A nanobody on a bacterial DUF4097 domain-containing protein, one substitution at a time

Target sequence, DUF4097 domain-containing protein: MRHLPAIGLLVLAALPLTAQETRFTPALKAGDRLAISNINGSVTVTRTSGSTAEVVVTKTVKKGDGNLVKAIMEEDAGVVRVCTIYLNRDPDRTTCAGRNSIERGKGKELEVEMRYDVRVPSGVVFEGGTVNGEMSVRGLDRPATVNTVNGSITFDGAGASELQTVNGAITASFDRTGWVGASNIRTVNGAITLTLPSDASLEVSGSTVSGGVTSDFNVTTSGRWGPKRFSGTIGGGGRSLELETVNGAITIRKK
Starting nanobody sequence: QVQLQESGGGLVQPGGSLRLSCAASGDLSNIYSVGWYRQAPGHQRELVAVKRSGKPPNYTESVKGRFTISRDNARKMVYLQMNSLKPEDTAVYYCNAVTVKVEFPRITYDPYWGQGTQVTVSS

Here is the predicted structure of the unmutated complex.
């Protein structure tokens, strides 16, 4: 009659993953810039109707001393920076200035995820990146700059000056094409899918080393056996938009 | 700026082996990944193998178990050991490196290529 069932079930309470929030609420006005720099973790960006930016950083400690990784904020006239810093090799660091290693935050004794949730006021220019994580940016009304290295980019908004990763796909939808300046959408290992409004007006060009080019807009393609290239004037033309990958297809869709 | 120089290509019979070498020079401080690509006549260049620092290598499915990428940081070398070669492996093989520089809030990356080395597996 003896059984084991309940036995010695060592109730090892799984050590909870420690999650900790740090919240920043800087005031920013139209034309000001919000800059985000992370290493390990995703960054999610949305527009808010208010005039106060919100940056919520959720720290999850998977291994090691989580106090060695923190998010800090710096304010200069018209620019707010929020960045992840590492104290394990530079215990006196107090600024966003300085180089973060792309391999930071994962070592034999330190593994900490820093997840950013960002609310951007109307008219504020967003620029930001991570290294090991996804970038998700939605609803911005100014062109943005969005970077990662190991992760995909999902973008929906008025437009972008730069969308770039190395290992990941880029999926972008632009609401308009009338802003000033050139734009680049680039990856190395991943496809690029761009959706433009049916009344889009821009100069488009791009290439892939290994992959096809498909467009709902009229473009001229070249490169029989080598890299596929394309170019074209969409609508009345205008700003330049360049799409480049190495391993992946390029697809341009009409809404 | 990174320069890459491949060597070790040649003619080999099916089932044979070759070891490709890639010597790297220039500013190597920001190397994010190294890898090998290949291009057969009439085809686009395709990834064969990639190695990121501190990560296991990745291979395209058709070479898994037959090819091994390795890196010797002291000698500034990247290798591709190719075993059990098949006629379908006939191509020009290119060494690749990608540099990544992270300077808040910007990320800059550049791919670099060698000029290639021919591998021919005779049938």
């Amino acid at each position: 009659m003896r059984h084991l069932p309940a036995i010695g079930l060592l109730v090892l309470a799984a050590l909870p993953l420690t999650a900790q929030e740090t919240r920043f609420t800087p005031a920013l006005k139209a034309g000001d810039r919000l800059a985000i720099s992370n290493i390990n973790g995703s960054v999610t960006v949305t527009r808010t109707s208010g005039s106060t930016a919100e940056v919520v950083v959720t720290k999850t400690v998977k291994k090691g001393d989580g106090n060695l990784v923190k998010a800090i904020m710096e304010e200069d006239a018209g620019v707010v920076r929020v960045c992840t810093i590492y104290l394990n090799r530079d215990p006196d660091r107090t600024t966003c200035a300085g180089r973060n290693s792309i391999e930071r935050g994962k070592g034999k004794e330190l593994e900490v995820e820093m997840r950013y949730d960002v609310r951007v006021p109307s008219g504020v220019v967003f620029e930001g990146g991570t290294v090991n994580g996804e970038m998700s940016v939605r609803g911005l009304d100014r062109p943005a700059t969005v970077n990662t290295v190991n992760g995909s980019i999902t973008f929906d908004g008025a437009g972008a000056s730069e969308l770039q990763t190395v290992n990941g796909a880029i999926t972008a939808s632009f609401d308009r094409t009338g802003w000033v300046g050139a734009s680049n959408i680039r990856t190395v290992n991943g496809a690029i899918t761009l959706t433009l409004p049916s009344d889009a007006s821009l100069e488009v060009s791009g290439s892939t080393v290994s992959g096809g080019v498909t467009s709902d807009f009229n473009v001229t393609t070249s490169g029989r056996w080598g890299p596929k290239r394309f170019s074209g004037t969409i609508g009345g033309g205008g700003r330049s938009l360049e799409l480049e990958t190495v391993n992946g297809a390029i697809t341009i869709r009409k809404k | 700026q990174v320069q890459l120089q491949e060597s070790g290509g040649g003619l080999v019979q099916p089932g044979g082996s070759l070891r490709l070498s890639c010597a790297a020079s220039g500013d190597l401080s920001n190397i994010y990944s190294v890898g090998w690509y290949r291009q057969a006549p009439g085809h686009q260049r395709e990834l064969v193998a990639v190695k990121r620092s501190g990560k296991p290598p990745n291979y395209t499915e058709s070479v898994k178990g037959r090819f091994t990428i390795s890196r010797d940081n002291a000698r500034k070398m990247v290798y591709l050991q190719m075993n059990s070669l098949k006629p379908e492996d006939t191509a020009v093989y290119y060494c690749n490196a990608v540099t990544v520089k992270v300077e808040f809030p910007r990320i800059t990356y550049d791919p670099y290529w060698g000029q290639g080395t021919q591998v021919t597996v005779s049938s």

Q: How does the starting design sit on the target?
A: Mostly through its third loop, CDR3. There the binder's Val100 and Val102 pack on the target's Ile102, Phe104 reaches Ser37, Cys83 and Cys96, and Ile107 covers Asn147 to Val149. Tyr109 lies across Gln164 to Val166, Thr187 and Val188. CDR1 adds Tyr32, against the target's Ile102, Val149, Asn150 and Val166, and CDR2 adds Arg52, hydrogen-bonded to Asn150. Framework residues, including Gln44 and Arg45, hold the target around Val209 to Gly211. The binder's Lys55 sits near the target's Lys106, a pairing of like charges. Residues are counted straight along each chain, not by an antibody scheme.

Q: How are the substitutions judged?
A: Structures and outcomes alike are computed from modelled interfaces; nothing here is measured in a laboratory. Each round changes the running best, at first the starting design, and a substitution is carried forward only when the prediction improves.

1. Q: Y32W in CDR1 and Y109F in CDR3 come together. The binder's Tyr32 packs on the target's Ile102, Val149, Asn150 and Val166 and hydrogen-bonds to Asn150; Tyr109 packs on the 164–166 and 187–188 stretches, and its side chain hydrogen-bonds to the backbone of Thr165 and Thr187. Does the pair tighten or loosen the modelled complex?
A: Neither; the prediction is about level, and the running best stays as it is. Trp32 keeps only Ile102 and Val149. Phe109 keeps its packing, adds Arg186, and gains a hydrogen bond to it through its own backbone. Gains and losses may offset each other, but the pair cannot be separated.

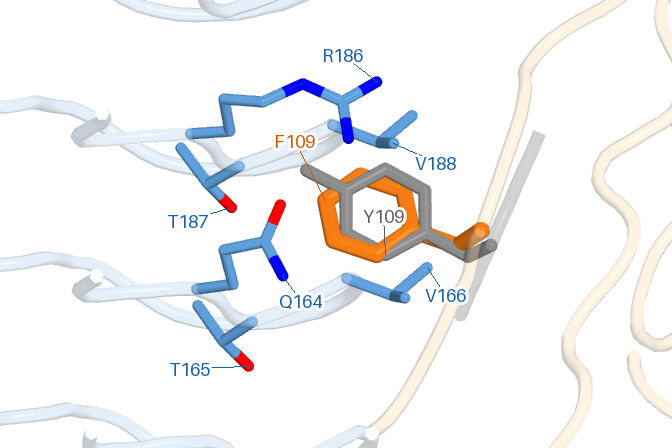
Close-up of Y109F, old side chain gray and new one orange, with the target's Gln164, Thr165, Val166, Arg186, Thr187 and Val188 in blue. Here and below, any dashes link polar atoms that lie close in one sampled model; the discussion ignores those that don't recur across predictions.

2. Q: R52K in CDR2 joins V100I in CDR3. Arg52 hydrogen-bonds to the target's Asn150, and Val100 packs on Ile102 and Val149. In what direction, if any, is binding predicted to move?
A: Sharply downward, so neither substitution is kept. The model no longer places the binder reliably, which leaves no new contacts to read. Both changes are chemically mild, and this round cannot say which one does the harm.

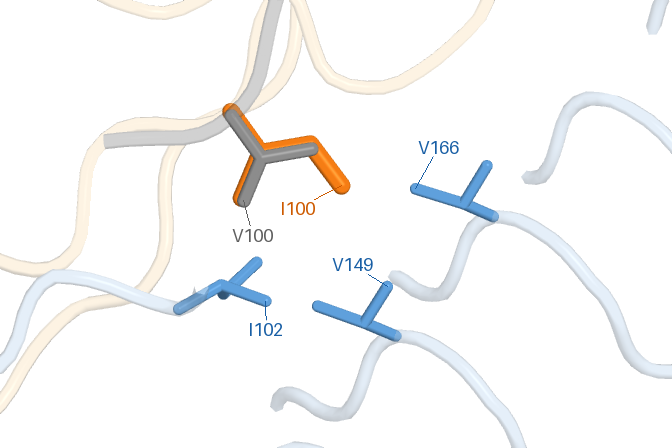
Close-up of V100I, with the target's Ile102, Val149 and Val166.

3. Q: I107D puts an acid in the middle of CDR3. Ile107 packs on the target's Asn147, Thr148 and Val149, and its backbone hydrogen-bonds to Gln164. Is the result a better binder, a worse one or an equivalent?
A: A far worse binder, by prediction, and the running best stands. No dependable placement survives. A likely reason is that a charged side chain is a poor substitute for a greasy one in a packed spot.

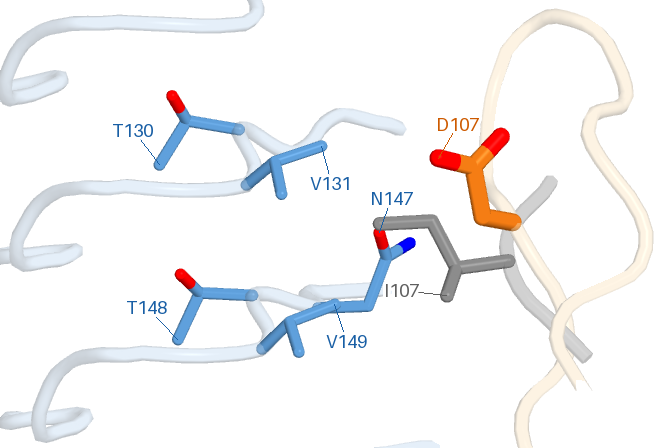
Close-up of I107D, with the target's Thr130, Val131, Asn147, Thr148 and Val149.

4. Q: V102Y swaps a small CDR3 side chain for a large aromatic one. Val102 packs on the target's Ile102. Does the substitution compromise predicted binding?
A: Yes, it is predicted to be worse, and Val102 stays. Tyr102 packs on the target's Val131 instead, and the binder's Tyr32 also loses its hold on Ile102. The bulk of the new ring probably disturbs the packing around Ile102.

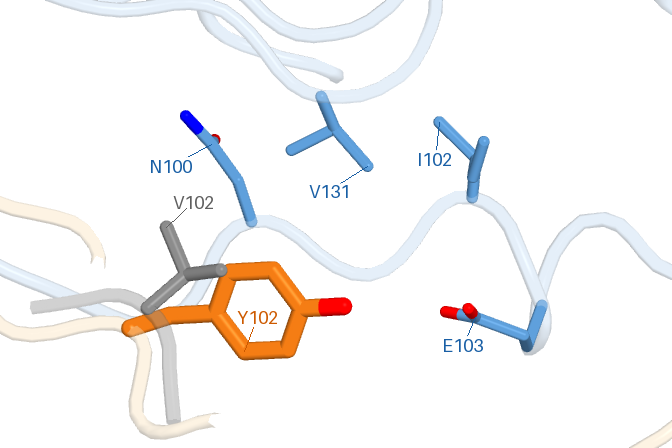
Close-up of V102Y, with the target's Asn100, Ile102, Glu103 and Val131.

5. Q: V100K returns to position 100, where Val100 packs on the target's Ile102 and Val149. Does a lysine there tighten or loosen the modelled complex?
A: It loosens it badly, and the substitution is dropped. The model again finds no trustworthy placement. A long, charged side chain probably cannot replace valine between two hydrophobic neighbors.

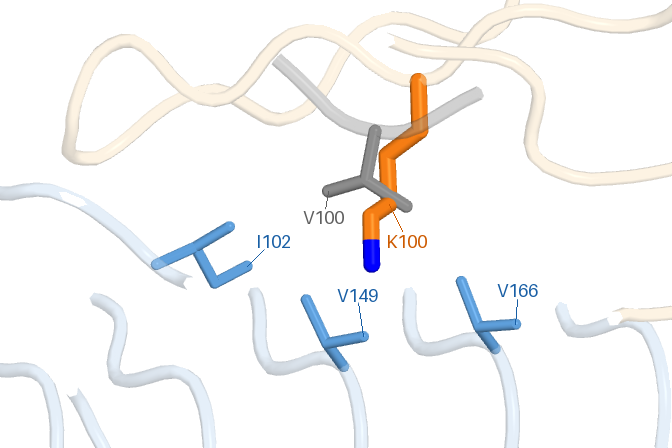
Close-up of V100K, with the target's Ile102, Val149 and Val166.

6. Q: N30D in CDR1 comes with Y109F in CDR3. Asn30 only grazes the target's Arg99; Tyr109 holds the packing and side-chain hydrogen bonds described in round 1. Which way is binding predicted to go?
A: Upward, by a large margin, so both substitutions are carried forward. Asp30 forms a salt bridge with the target's Arg99, as opposite charges can. Phe109 keeps the aromatic packing, adds Arg186, and bonds to it through its backbone. The new charge pair may matter, but the two changes arrive together and the credit stays shared.

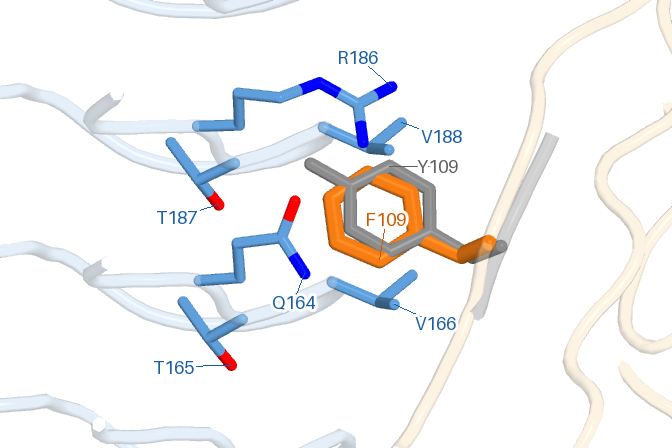
Close-up of Y109F, with the target's Gln164, Thr165, Val166, Arg186, Thr187 and Val188.

7. Q: R52H tests CDR2 alone. Arg52 hydrogen-bonds to the target's Asn150. How does the histidine version rate: better, worse or equivalent?
A: Worse, the model predicts, and Arg52 remains. His52 turns to the target's Asn167, packing on it and hydrogen-bonding to it, while Tyr32 loses Val166 and Trp113 loses Val209. The shorter side chain probably trades one polar contact for another at the cost of packing nearby.

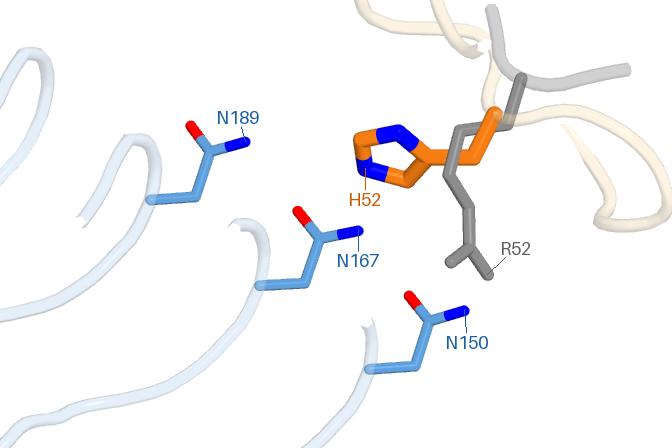
Close-up of R52H, with the target's Asn150, Asn167 and Asn189.

8. Q: E103D shortens an acid in CDR3 while keeping its charge. Glu103 packs on the target's Arg99. Is predicted binding compromised?
A: No, it is predicted to improve, and Asp103 joins the running best. Oddly, Asp103 shows no lasting contact with the target in this model, so the contacts do not explain the gain.

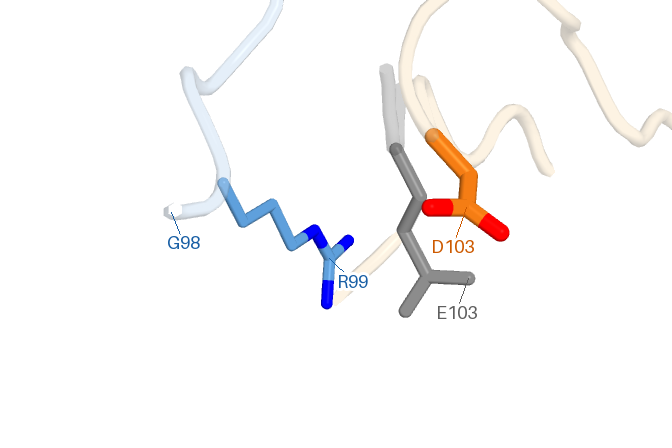
Close-up of E103D, with the target's Gly98 and Arg99.

9. Q: R106Q removes a positive charge from CDR3. Arg106 forms a salt bridge with the target's Glu162. Does the complex become tighter or looser in the model?
A: Neither, to any clear degree, so Arg106 stays. Gln106 hardly reaches Glu162, while the neighboring Ile107 gains packing on Thr148. The salt bridge probably adds little to the prediction.

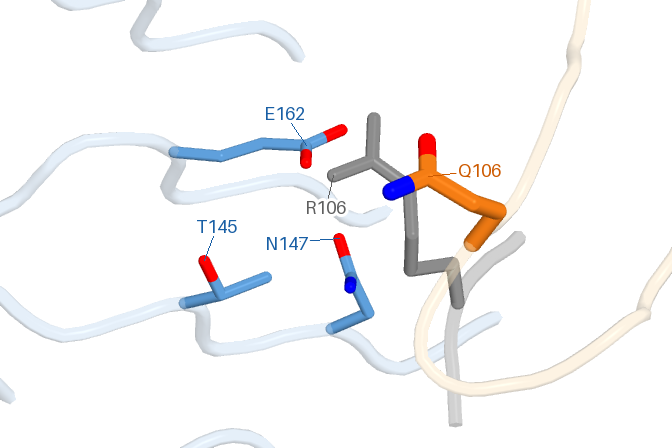
Close-up of R106Q, with the target's Thr145, Asn147 and Glu162.

10. Q: D30Q in CDR1 is paired with V102T in CDR3. In the current model Asp30 has no steady contact with the target, its earlier link to Arg99 being absent; Val102 packs on Ile102 and Val131. Where does predicted binding head?
A: Downward, and both substitutions are set aside. Gln30 also finds no steady partner. Thr102 gives up both packing contacts for a hydrogen bond from its side chain to the backbone of the target's Asn100. Losing hydrophobic packing may be the cause, though the pair leaves this unproven.

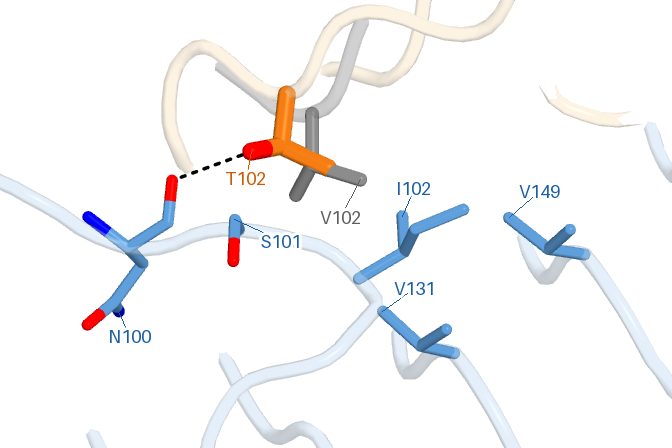
Close-up of V102T, with the target's Asn100, Ser101, Ile102, Val131 and Val149.

11. Q: F109E replaces the CDR3 aromatic with an acid. Phe109 packs on the target's Gln164, Thr165, Val166, Arg186, Thr187 and Val188. Does this make a better binder, a worse one or an equal?
A: A far worse one, according to the model, and Phe109 is retained. The binder has no reliable placement. Glutamate offers neither the ring nor the greasy surface that this broad contact seems to use.

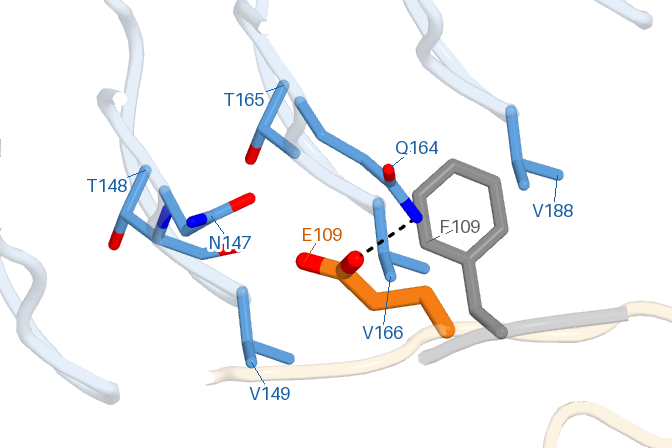
Close-up of F109E, with the target's Asn147, Thr148, Val149, Gln164, Thr165, Val166 and Val188.

12. Q: P111V sits near the end of CDR3, where Pro111 packs on the target's Val246. Does the swap harm predicted binding?
A: It does not; binding is predicted to strengthen, and Val111 is carried forward. Val111 keeps the same contact with Val246. Elsewhere, Lys101 now packs on Arg99 and Val102 on Asn100, while Gln44, Val98 and Pro105 each lose a contact. These mixed shifts give no clear reason for the gain.

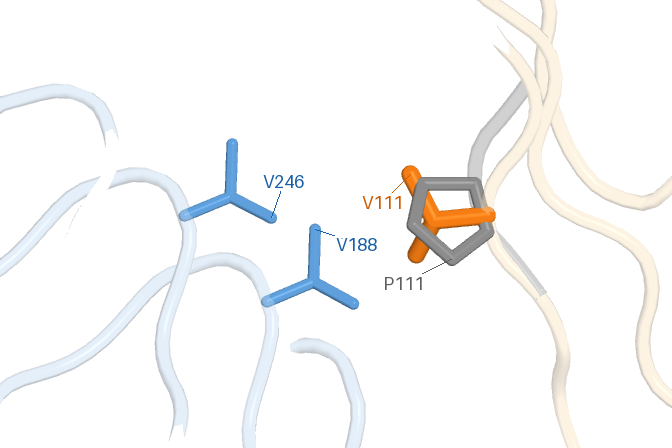
Close-up of P111V, with the target's Val188 and Val246.

13. Q: F109G strips position 109 of its side chain. Phe109 packs on the same six target residues as in round 11, and its backbone hydrogen-bonds to Arg186. Is the modelled complex tighter or looser?
A: Looser, and Phe109 stays. Gly109 only brushes Gln164 and Arg186. With no side chain to offer, it probably forfeits most of the packing here.

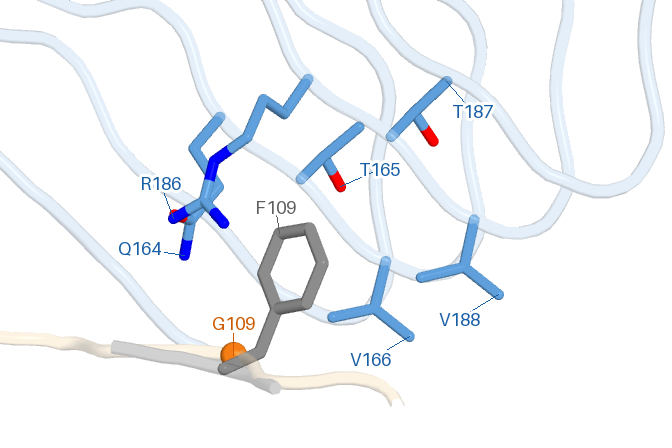
Close-up of F109G, with the target's Gln164, Thr165, Val166, Arg186, Thr187 and Val188.

14. Q: F104V trims another CDR3 aromatic. Phe104 packs on the target's Ser37, Asn38, Ile39, Cys83, Cys96 and Asn100, with a backbone-to-backbone hydrogen bond to Gly98. In which direction does predicted binding shift?
A: In no clear direction, so Phe104 stays. Val104 still packs on Ser37 and Ile39, adds Thr130, and hydrogen-bonds to Ser37 through its backbone. A smaller hydrophobic side chain seems to be enough here.

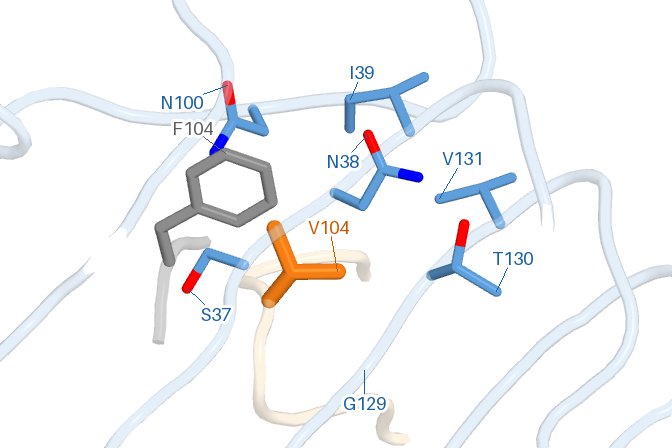
Close-up of F104V, with the target's Ser37, Asn38, Ile39, Asn100, Gly129, Thr130 and Val131.

Q: Which design is the overall best?
A: The running best after round 12, carrying N30D, E103D, Y109F and P111V. It is predicted to be far better than the starting design. In its final model Asp30 again pairs with the target's Arg99, and Asp103 packs on that residue too.

Final nanobody sequence: QVQLQESGGGLVQPGGSLRLSCAASGDLSDIYSVGWYRQAPGHQRELVAVKRSGKPPNYTESVKGRFTISRDNARKMVYLQMNSLKPEDTAVYYCNAVTVKVDFPRITFDVYWGQGTQVTVSS

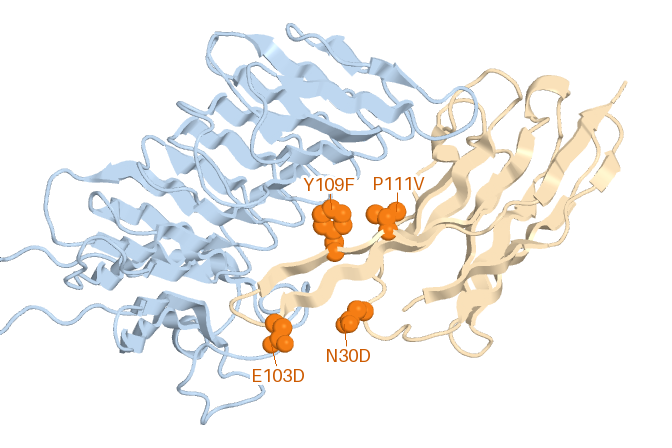
The whole final complex, target pale blue and binder pale orange, with the side chains that differ from the start as orange spheres.

Q: What does this target want from a binder?
A: The predictions favor a CDR3 with a hydrophobic core. Position 109 wants an aromatic side chain across the target's 164–166 and 186–188 stretches; glutamate and glycine both fare worse. Position 107 favors isoleucine over aspartate, and position 100 favors valine over lysine. Position 102 favors a small hydrophobic residue: tyrosine does worse, as does threonine, though only alongside D30Q. Arginine suits position 52 better than histidine.

Near the target's Arg99, acids at 30 and 103 look favorable, but N30D is never tested alone and the gain from E103D is unexplained. Valine beats proline at 111, also without a clear reason. Positions 104 and 106 appear more tolerant, accepting valine and glutamine respectively with little change. Above all, the predictions advise against placing charge in the packed CDR3 positions 100, 107 and 109.